Q: The target is an NlpC/P60 domain-containing protein from Streptosporangiaceae, possibly just one domain of it.

Its sequence: MALMAEASASMKATKSALQQAKAKRAIEVATDHLGDPYVWGATGPAAFDCSGLVQFAWRKAGITLPRTTWSMISAVRKKVSLAHLKPGDLIFTDGGGHVGMYIGHDKVIAAPHTGAVVRIDSLSGYWSSGFFAAVRPEV

The starting minibinder, 67 residues long: MTEEEKRERLRYLLGRLGKKMAIFDKYMYQIQAGPSKRRAKELHRLMYEVIAKAKKINDEMVRVEAL

Folding the sequences together gives this model.
Amino acid sequence: MALMAEASASMKATKSALQQAKAKRAIEVATDHLGDPYVWGATGPAAFDCSGLVQFAWRKAGITLPRTTWSMISAVRKKVSLAHLKPGDLIFTDGGGHVGMYIGHDKVIAAPHTGAVVRIDSLSGYWSSGFFAAVRPEV
Amino acid sequence: MTEEEKRERLRYLLGRLGKKMAIFDKYMYQIQAGPSKRRAKELHRLMYEVIAKAKKINDEMVRVEAL
């Protein structure tokens, strides 16, 4: 029993480390696109809407997310509370109308709206007041 | 339903979805401008209302795609 518990814990730790590495990659990809324009319906590489940015970033990390915010909420099984966000987590606001990616340090990267560019916002504000759901893409 | 009929129906629904998302986008612009706490609450309410309508359109599009 002890050996099986140790083996299970080791596999969980390895999977967690892989997830963290992929999240780090997704954050790097999204960050490389700071300043790119918001365009509704766009999925990169030159312009993005909110779900297009996170889809693009995670695809580059080897994780395929569905196209829409509502599909992402449905498909990603690991739900996360606002209090337990980790870098790479997807944050949805206002009934699923908007999505960004938590990048740690109370910061969220997103493609926000027409007329704006991919940018980093503080978590403590719009992202907290409009909080609807958060999910953690799994490996 | 023929593939052409399906495509025409989806194009119509996409146009309607785009109109709802434009309204949401306008509210998003306003909430990003740093309004009062009271105005921000009102904007979130309006955003919830319009996104609920957008989701219904999206659900219909998903249903049509499956036909």

What site does the binder cover?

A: Two binder helices lie across the target's W40 and W70, its glycine-rich stretch from D94 to H98, its loop around H113, and the helix carrying Y126. Every structure and outcome here comes from computational prediction, with no experiment behind it.

Q: Taking the start as the running best, what does F24W/M28S do?

A: It is predicted to impair binding severely. In the first helix, F24 rests against target D94, G97 and H98, and M28 against H98, H113 and Y126. The new design has no reliable placement. Tryptophan may crowd the site, or serine may leave a hollow.

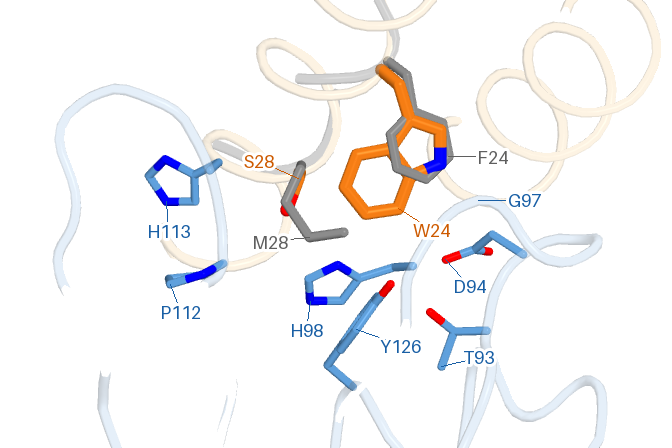
F24W/M28S is overlaid on the earlier pose near target H98 and Y126, with old side chains gray, new ones orange and target residues blue. These views use one predicted model apiece and draw its polar contacts as dashes; the discussion ignores those that don't recur across predictions.

Q: What about Y29N/I51N?

A: It underperforms badly in silico. Y29 meets target H113, while I51, in the second helix, meets W70, G95 and G97. Both asparagines give up nonpolar surface, perhaps explaining why the binder's position becomes uncertain.

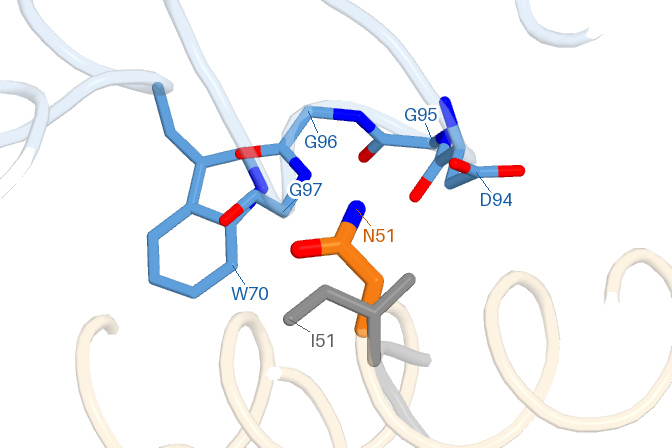
I51N is overlaid on the earlier pose near target W70, G95 and G97.

Q: And Y48R alone?

A: Predicted binding is sharply impaired. Y48 lies against target D94, G95 and F132, and arginine yields no dependable pose, suggesting the starting design relies on that ring.

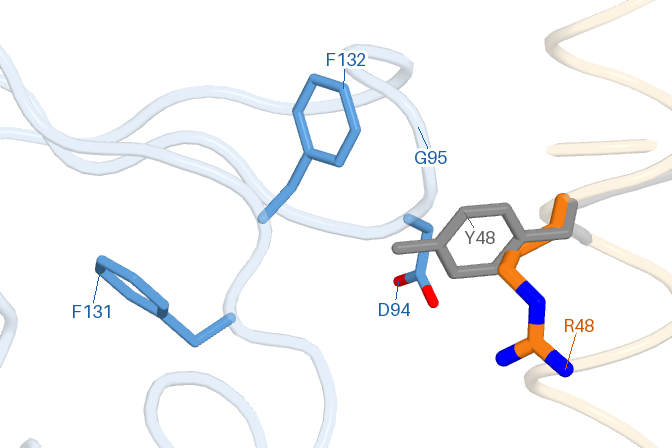
Y48R is overlaid on the earlier pose near target D94 and F132.

Q: How does L14I/K55R fare?

A: It greatly underperforms in silico. L14 only grazes target W40, and K55 leans on W70. Both swaps preserve chemistry while changing shape, but without a trustworthy pose the cause is unclear.

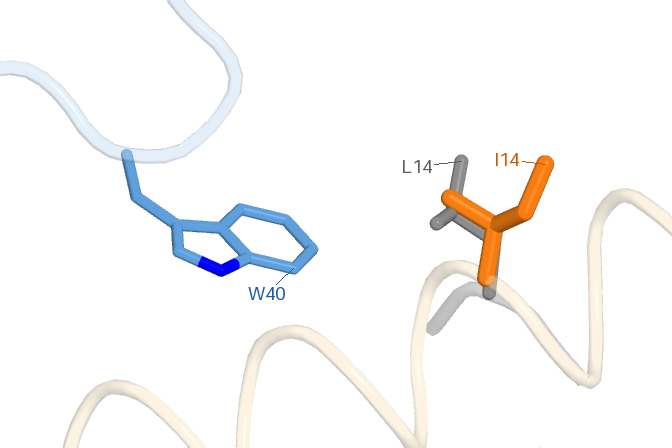
L14I is overlaid on the earlier pose beside target W40.

Q: What happens with I31L/K55Q?

A: The pair is predicted to impair binding heavily. I31 contacts target Y126 and K55 contacts W70; their replacements cannot be placed reliably. Altered branching or the loss of a positive charge near an aromatic ring could matter.

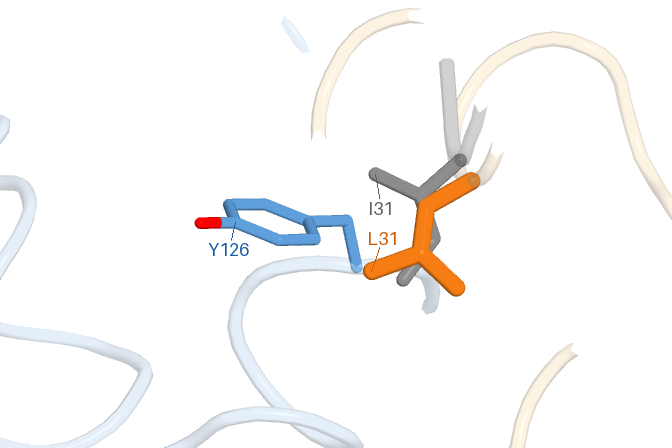
I31L appears beside target Y126.

Q: And M21Y/A54V?

A: In silico, it underperforms by a wide margin. M21 sits against target W40, and A54 just brushes W70. Bulkier replacements may not fit beside these tryptophans, though the new complex is too uncertain to confirm that.

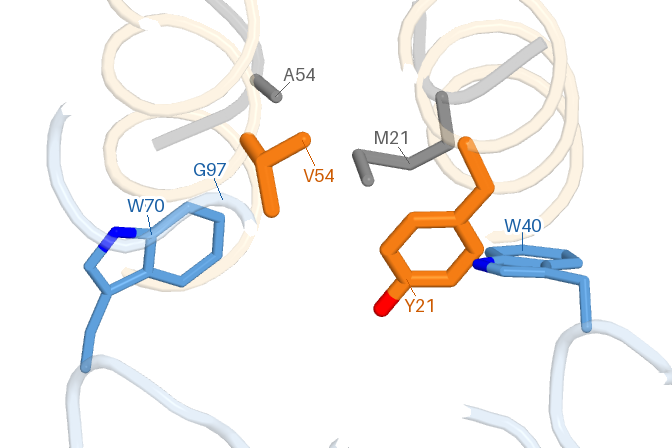
M21Y/A54V is overlaid on the earlier pose near target W40 and W70.

Q: What does G18N/I51L give?

A: It is predicted to impair binding greatly, leaving no settled pose. G18 makes only glancing contact with target W40. Asparagine adds bulk there, while leucine reshapes the side chain facing W70, G95 and G97; either might spoil the fit.

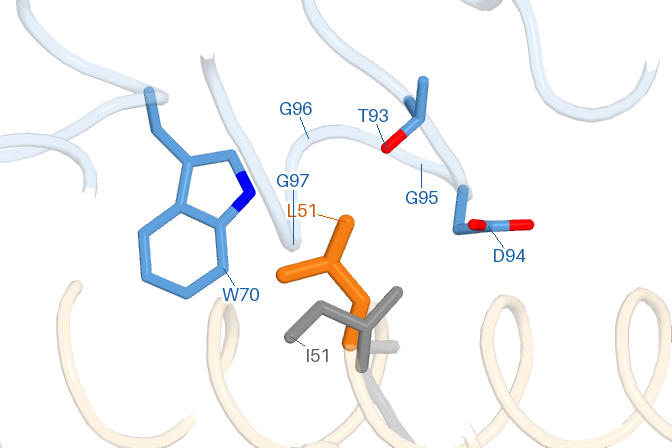
I51L is overlaid on the earlier pose near target W70 and G95.

Q: How about I51S/A54G?

A: This design underperforms severely in silico, and its placement is unresolved. Both swaps remove carbon near target W70, and glycine may also loosen the second helix.

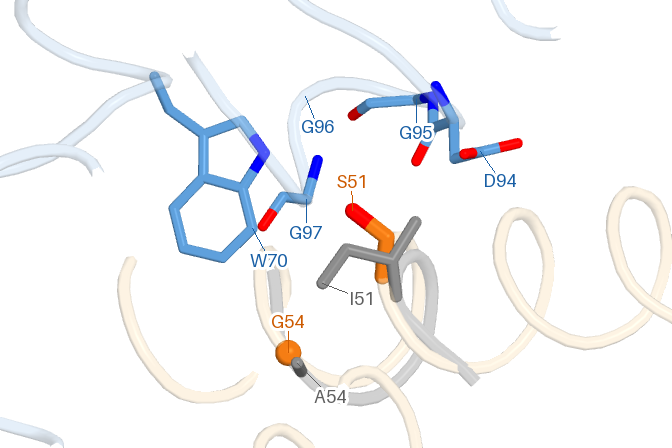
I51S/A54G is overlaid on the earlier pose near target W70 and G97.

Q: And Y29I/K55Y?

A: Predicted binding is badly impaired, so the start remains the running best. The swaps remove a ring beside target H113 and add one beside W70. No credible pose emerges to show which matters.

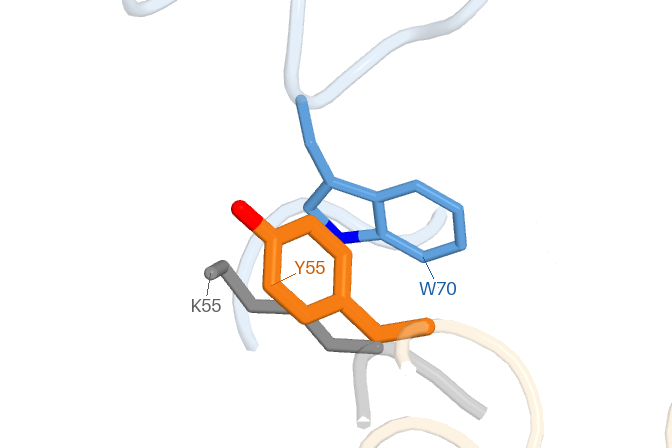
K55Y appears beside target W70.

Q: What does Y29I/Q32M do?

A: It is predicted to improve binding greatly and becomes the running best. I29 keeps the contact with target H113. Q32's hydrogen bond to target R119 gives way to M32 nestling against P112, H113 and Y126, while binder D25 loses its H113 contact. That ring-lined patch plausibly prefers a nonpolar side chain, although neither swap is tested alone.

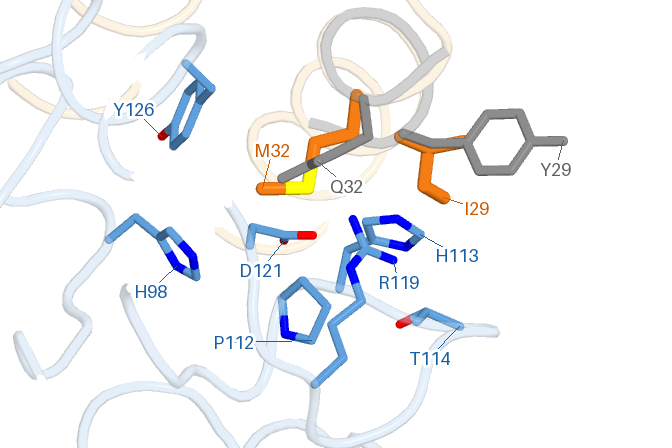
Y29I/Q32M appears among target P112, H113, R119 and Y126.

Q: With those carried forward, what about M28T?

A: It underperforms in silico. Threonine still touches target H98 and H113 and adds a hydrogen bond to H98, but no longer reaches Y126. Methionine's length seems worth more than that bond.

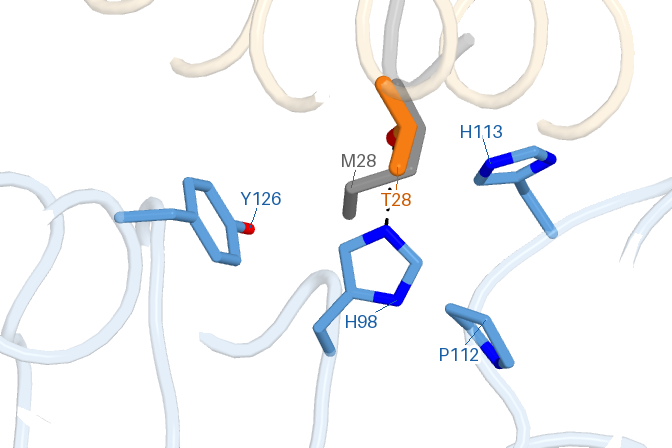
M28T appears near target H98, H113 and Y126.

Q: How does Y48R fare on this background?

A: Here it outperforms the running best in silico and is kept. Arginine retains the contact with target D94 and gives up G95 and F132, while binder H44 gains packing against D94 and G130. A positive charge may suit the acidic D94. Since the same swap sets the starting design far back, Y29I/Q32M perhaps anchors the binder enough to make the tyrosine dispensable.

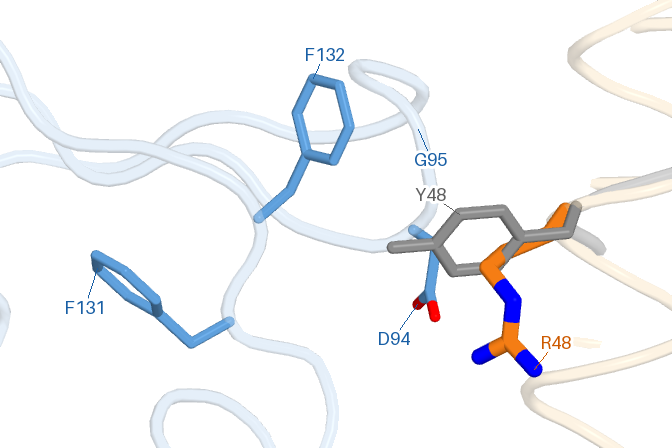
Y48R appears near target D94, G95 and F132.

Q: And D25T/M47T?

A: It is predicted to impair binding drastically, with no reliable pose. D25 hydrogen-bonds to target T114, including its backbone, and touches H113; M47 lies against D94. Threonine, short and branched near the backbone, may miss these partners or weaken the helices.

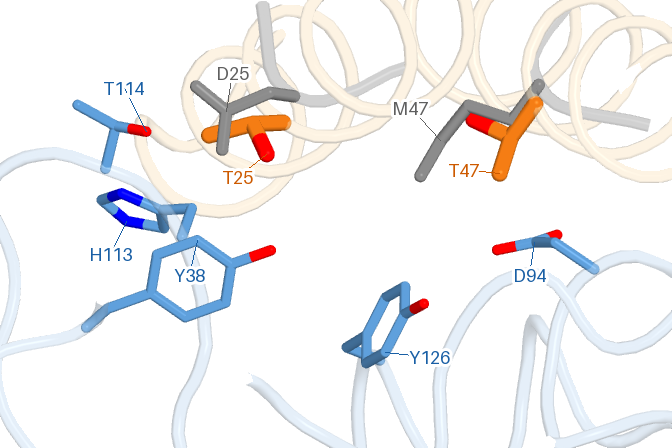
D25T/M47T is overlaid on the earlier pose near target D94 and T114.

Q: What comes of M32F/I51S?

A: The pair is predicted to improve binding, and both swaps join the running best. M32 by now touches target P112 and Y126, and F32 extends that to H113 and R119. S51 gives up isoleucine's packing against W70 and G97, stays against G95, and hydrogen-bonds to the backbone of D94, G95 and G97. Glycines leave backbone accessible, which may suit a small hydroxyl. Binder M28 also gains target P112 and N58 gains T68, while D25 loses H113. Neither swap earns sole credit, especially given the poor showing of I51S/A54G.

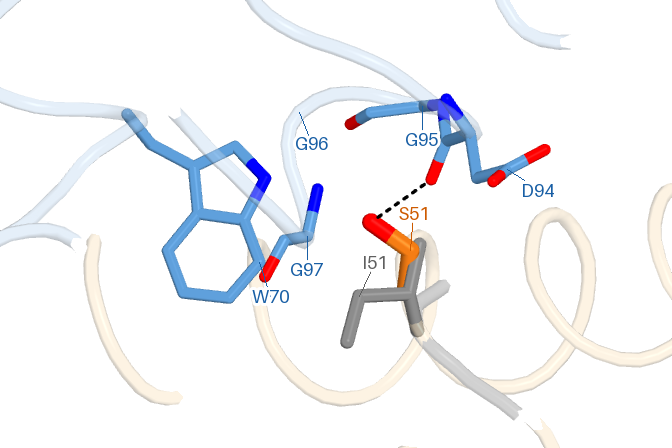
I51S appears beside target D94, G95 and G97.

Q: What about M21T/H44T?

A: It underperforms heavily in silico and cannot be placed with confidence. M21 covers target W40, while H44 hydrogen-bonds to D94 and S129 and touches Y126 and G130. Threonine probably lacks the reach for one or both roles.

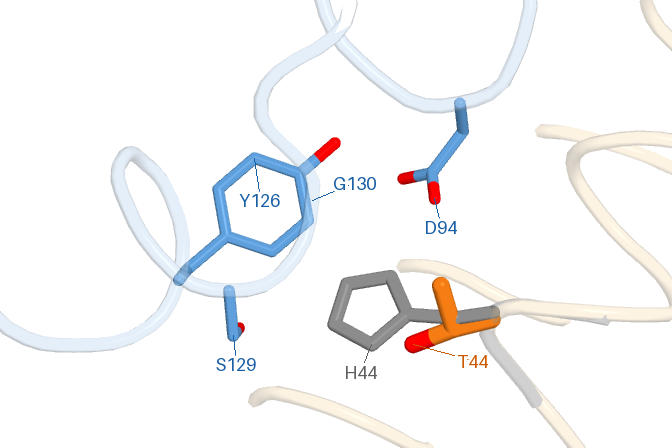
H44T is overlaid on the earlier pose near target D94 and S129.

Q: And A54F?

A: That swap is predicted to impair binding. Alanine and phenylalanine both touch target W70, so the contacts do not explain the loss; space may be tight.

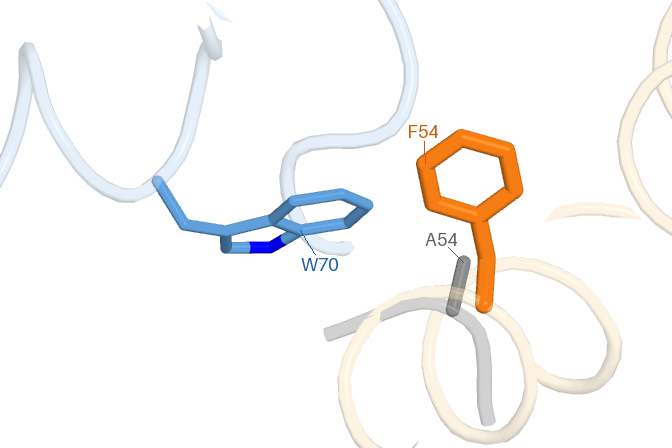
A54F appears beside target W70.

Q: How does M21F/N58M compare?

A: It underperforms the running best in silico. F21 touches target W70 as well as W40. M58 stays against T68 and W70 but loses asparagine's hydrogen bonds to T68 and S71. Elsewhere, binder F32 loses target P112 and A54 loses W70, while D25 regains H113. Either the missing bonds or shifted packing could be responsible.

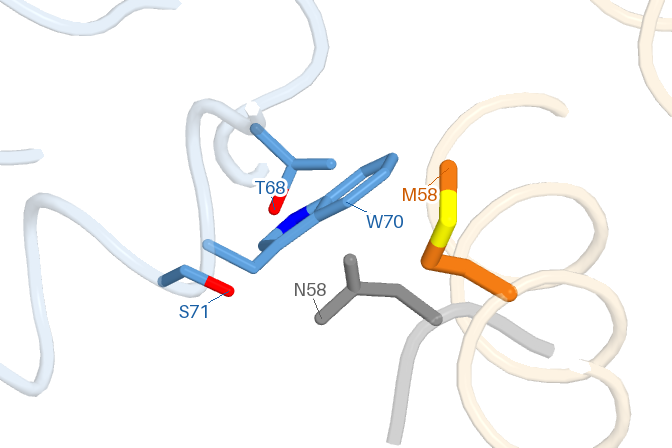
N58M appears near target T68, W70 and S71.

Q: And N58H/V62S?

A: Predicted binding is essentially unchanged, so the running best stands. Histidine reproduces asparagine's hydrogen bonds to target T68 and S71 and its packing against T68 and W70. V62 only skims S71, and S62 has no steady partner, so little appears to be lost.

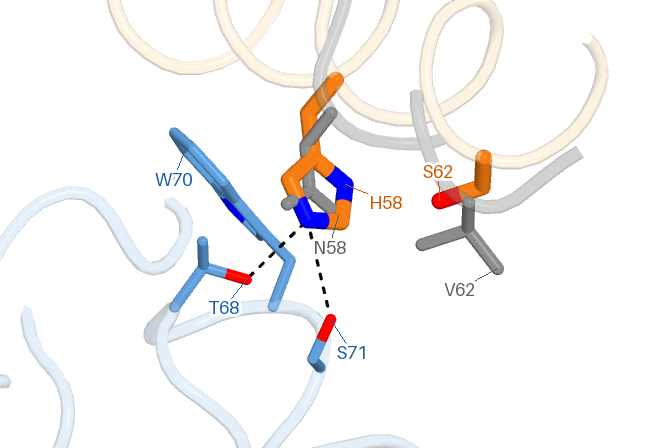
N58H/V62S appears near target T68, W70 and S71.

Q: Which design is best overall?

A: The one carrying Y29I/Q32F/Y48R/I51S, which far outperforms the start in silico and has a confidently predicted interface.

Its sequence: MTEEEKRERLRYLLGRLGKKMAIFDKYMIQIFAGPSKRRAKELHRLMREVSAKAKKINDEMVRVEAL

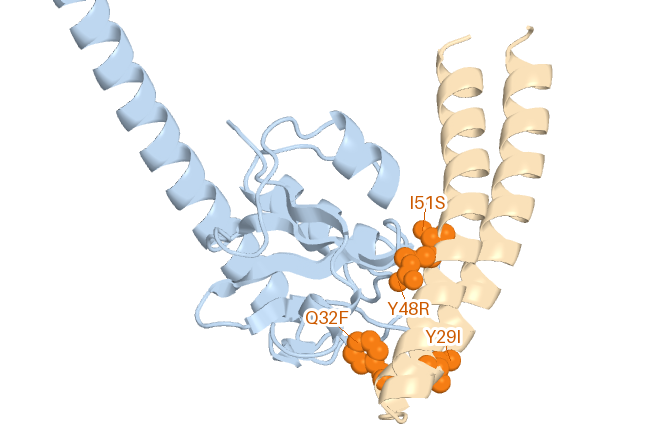
The whole final complex shows the target in pale blue and the binder in pale orange, with side chains that differ from the start as orange spheres.

Q: What does this target want from a binder?

A: Along the first helix, the predictions favor nonpolar side chains against the target's rings: a large one at 32 for P112, H113 and Y126, and a long methionine at 28. Binder M21, F24, I29 and I31 complete that face, with D25 hydrogen-bonding to target T114.

Along the second helix, they favor more polar partners: H44 and R48 at target D94, S51 at the glycine-rich backbone, and asparagine or histidine at 58 for T68 and S71. A small A54 and a long K55 lie against target W70. Context matters, since R48 helps only with Y29I/Q32M in place, and S51 is favored only in a design that also gains F32.

The predictions argue against shortening 28 or putting a large ring at 54. They also disfavor the paired threonine swaps at 25 and 47 or at 21 and 44, and every design replacing K55, though those pairs cannot convict any single position.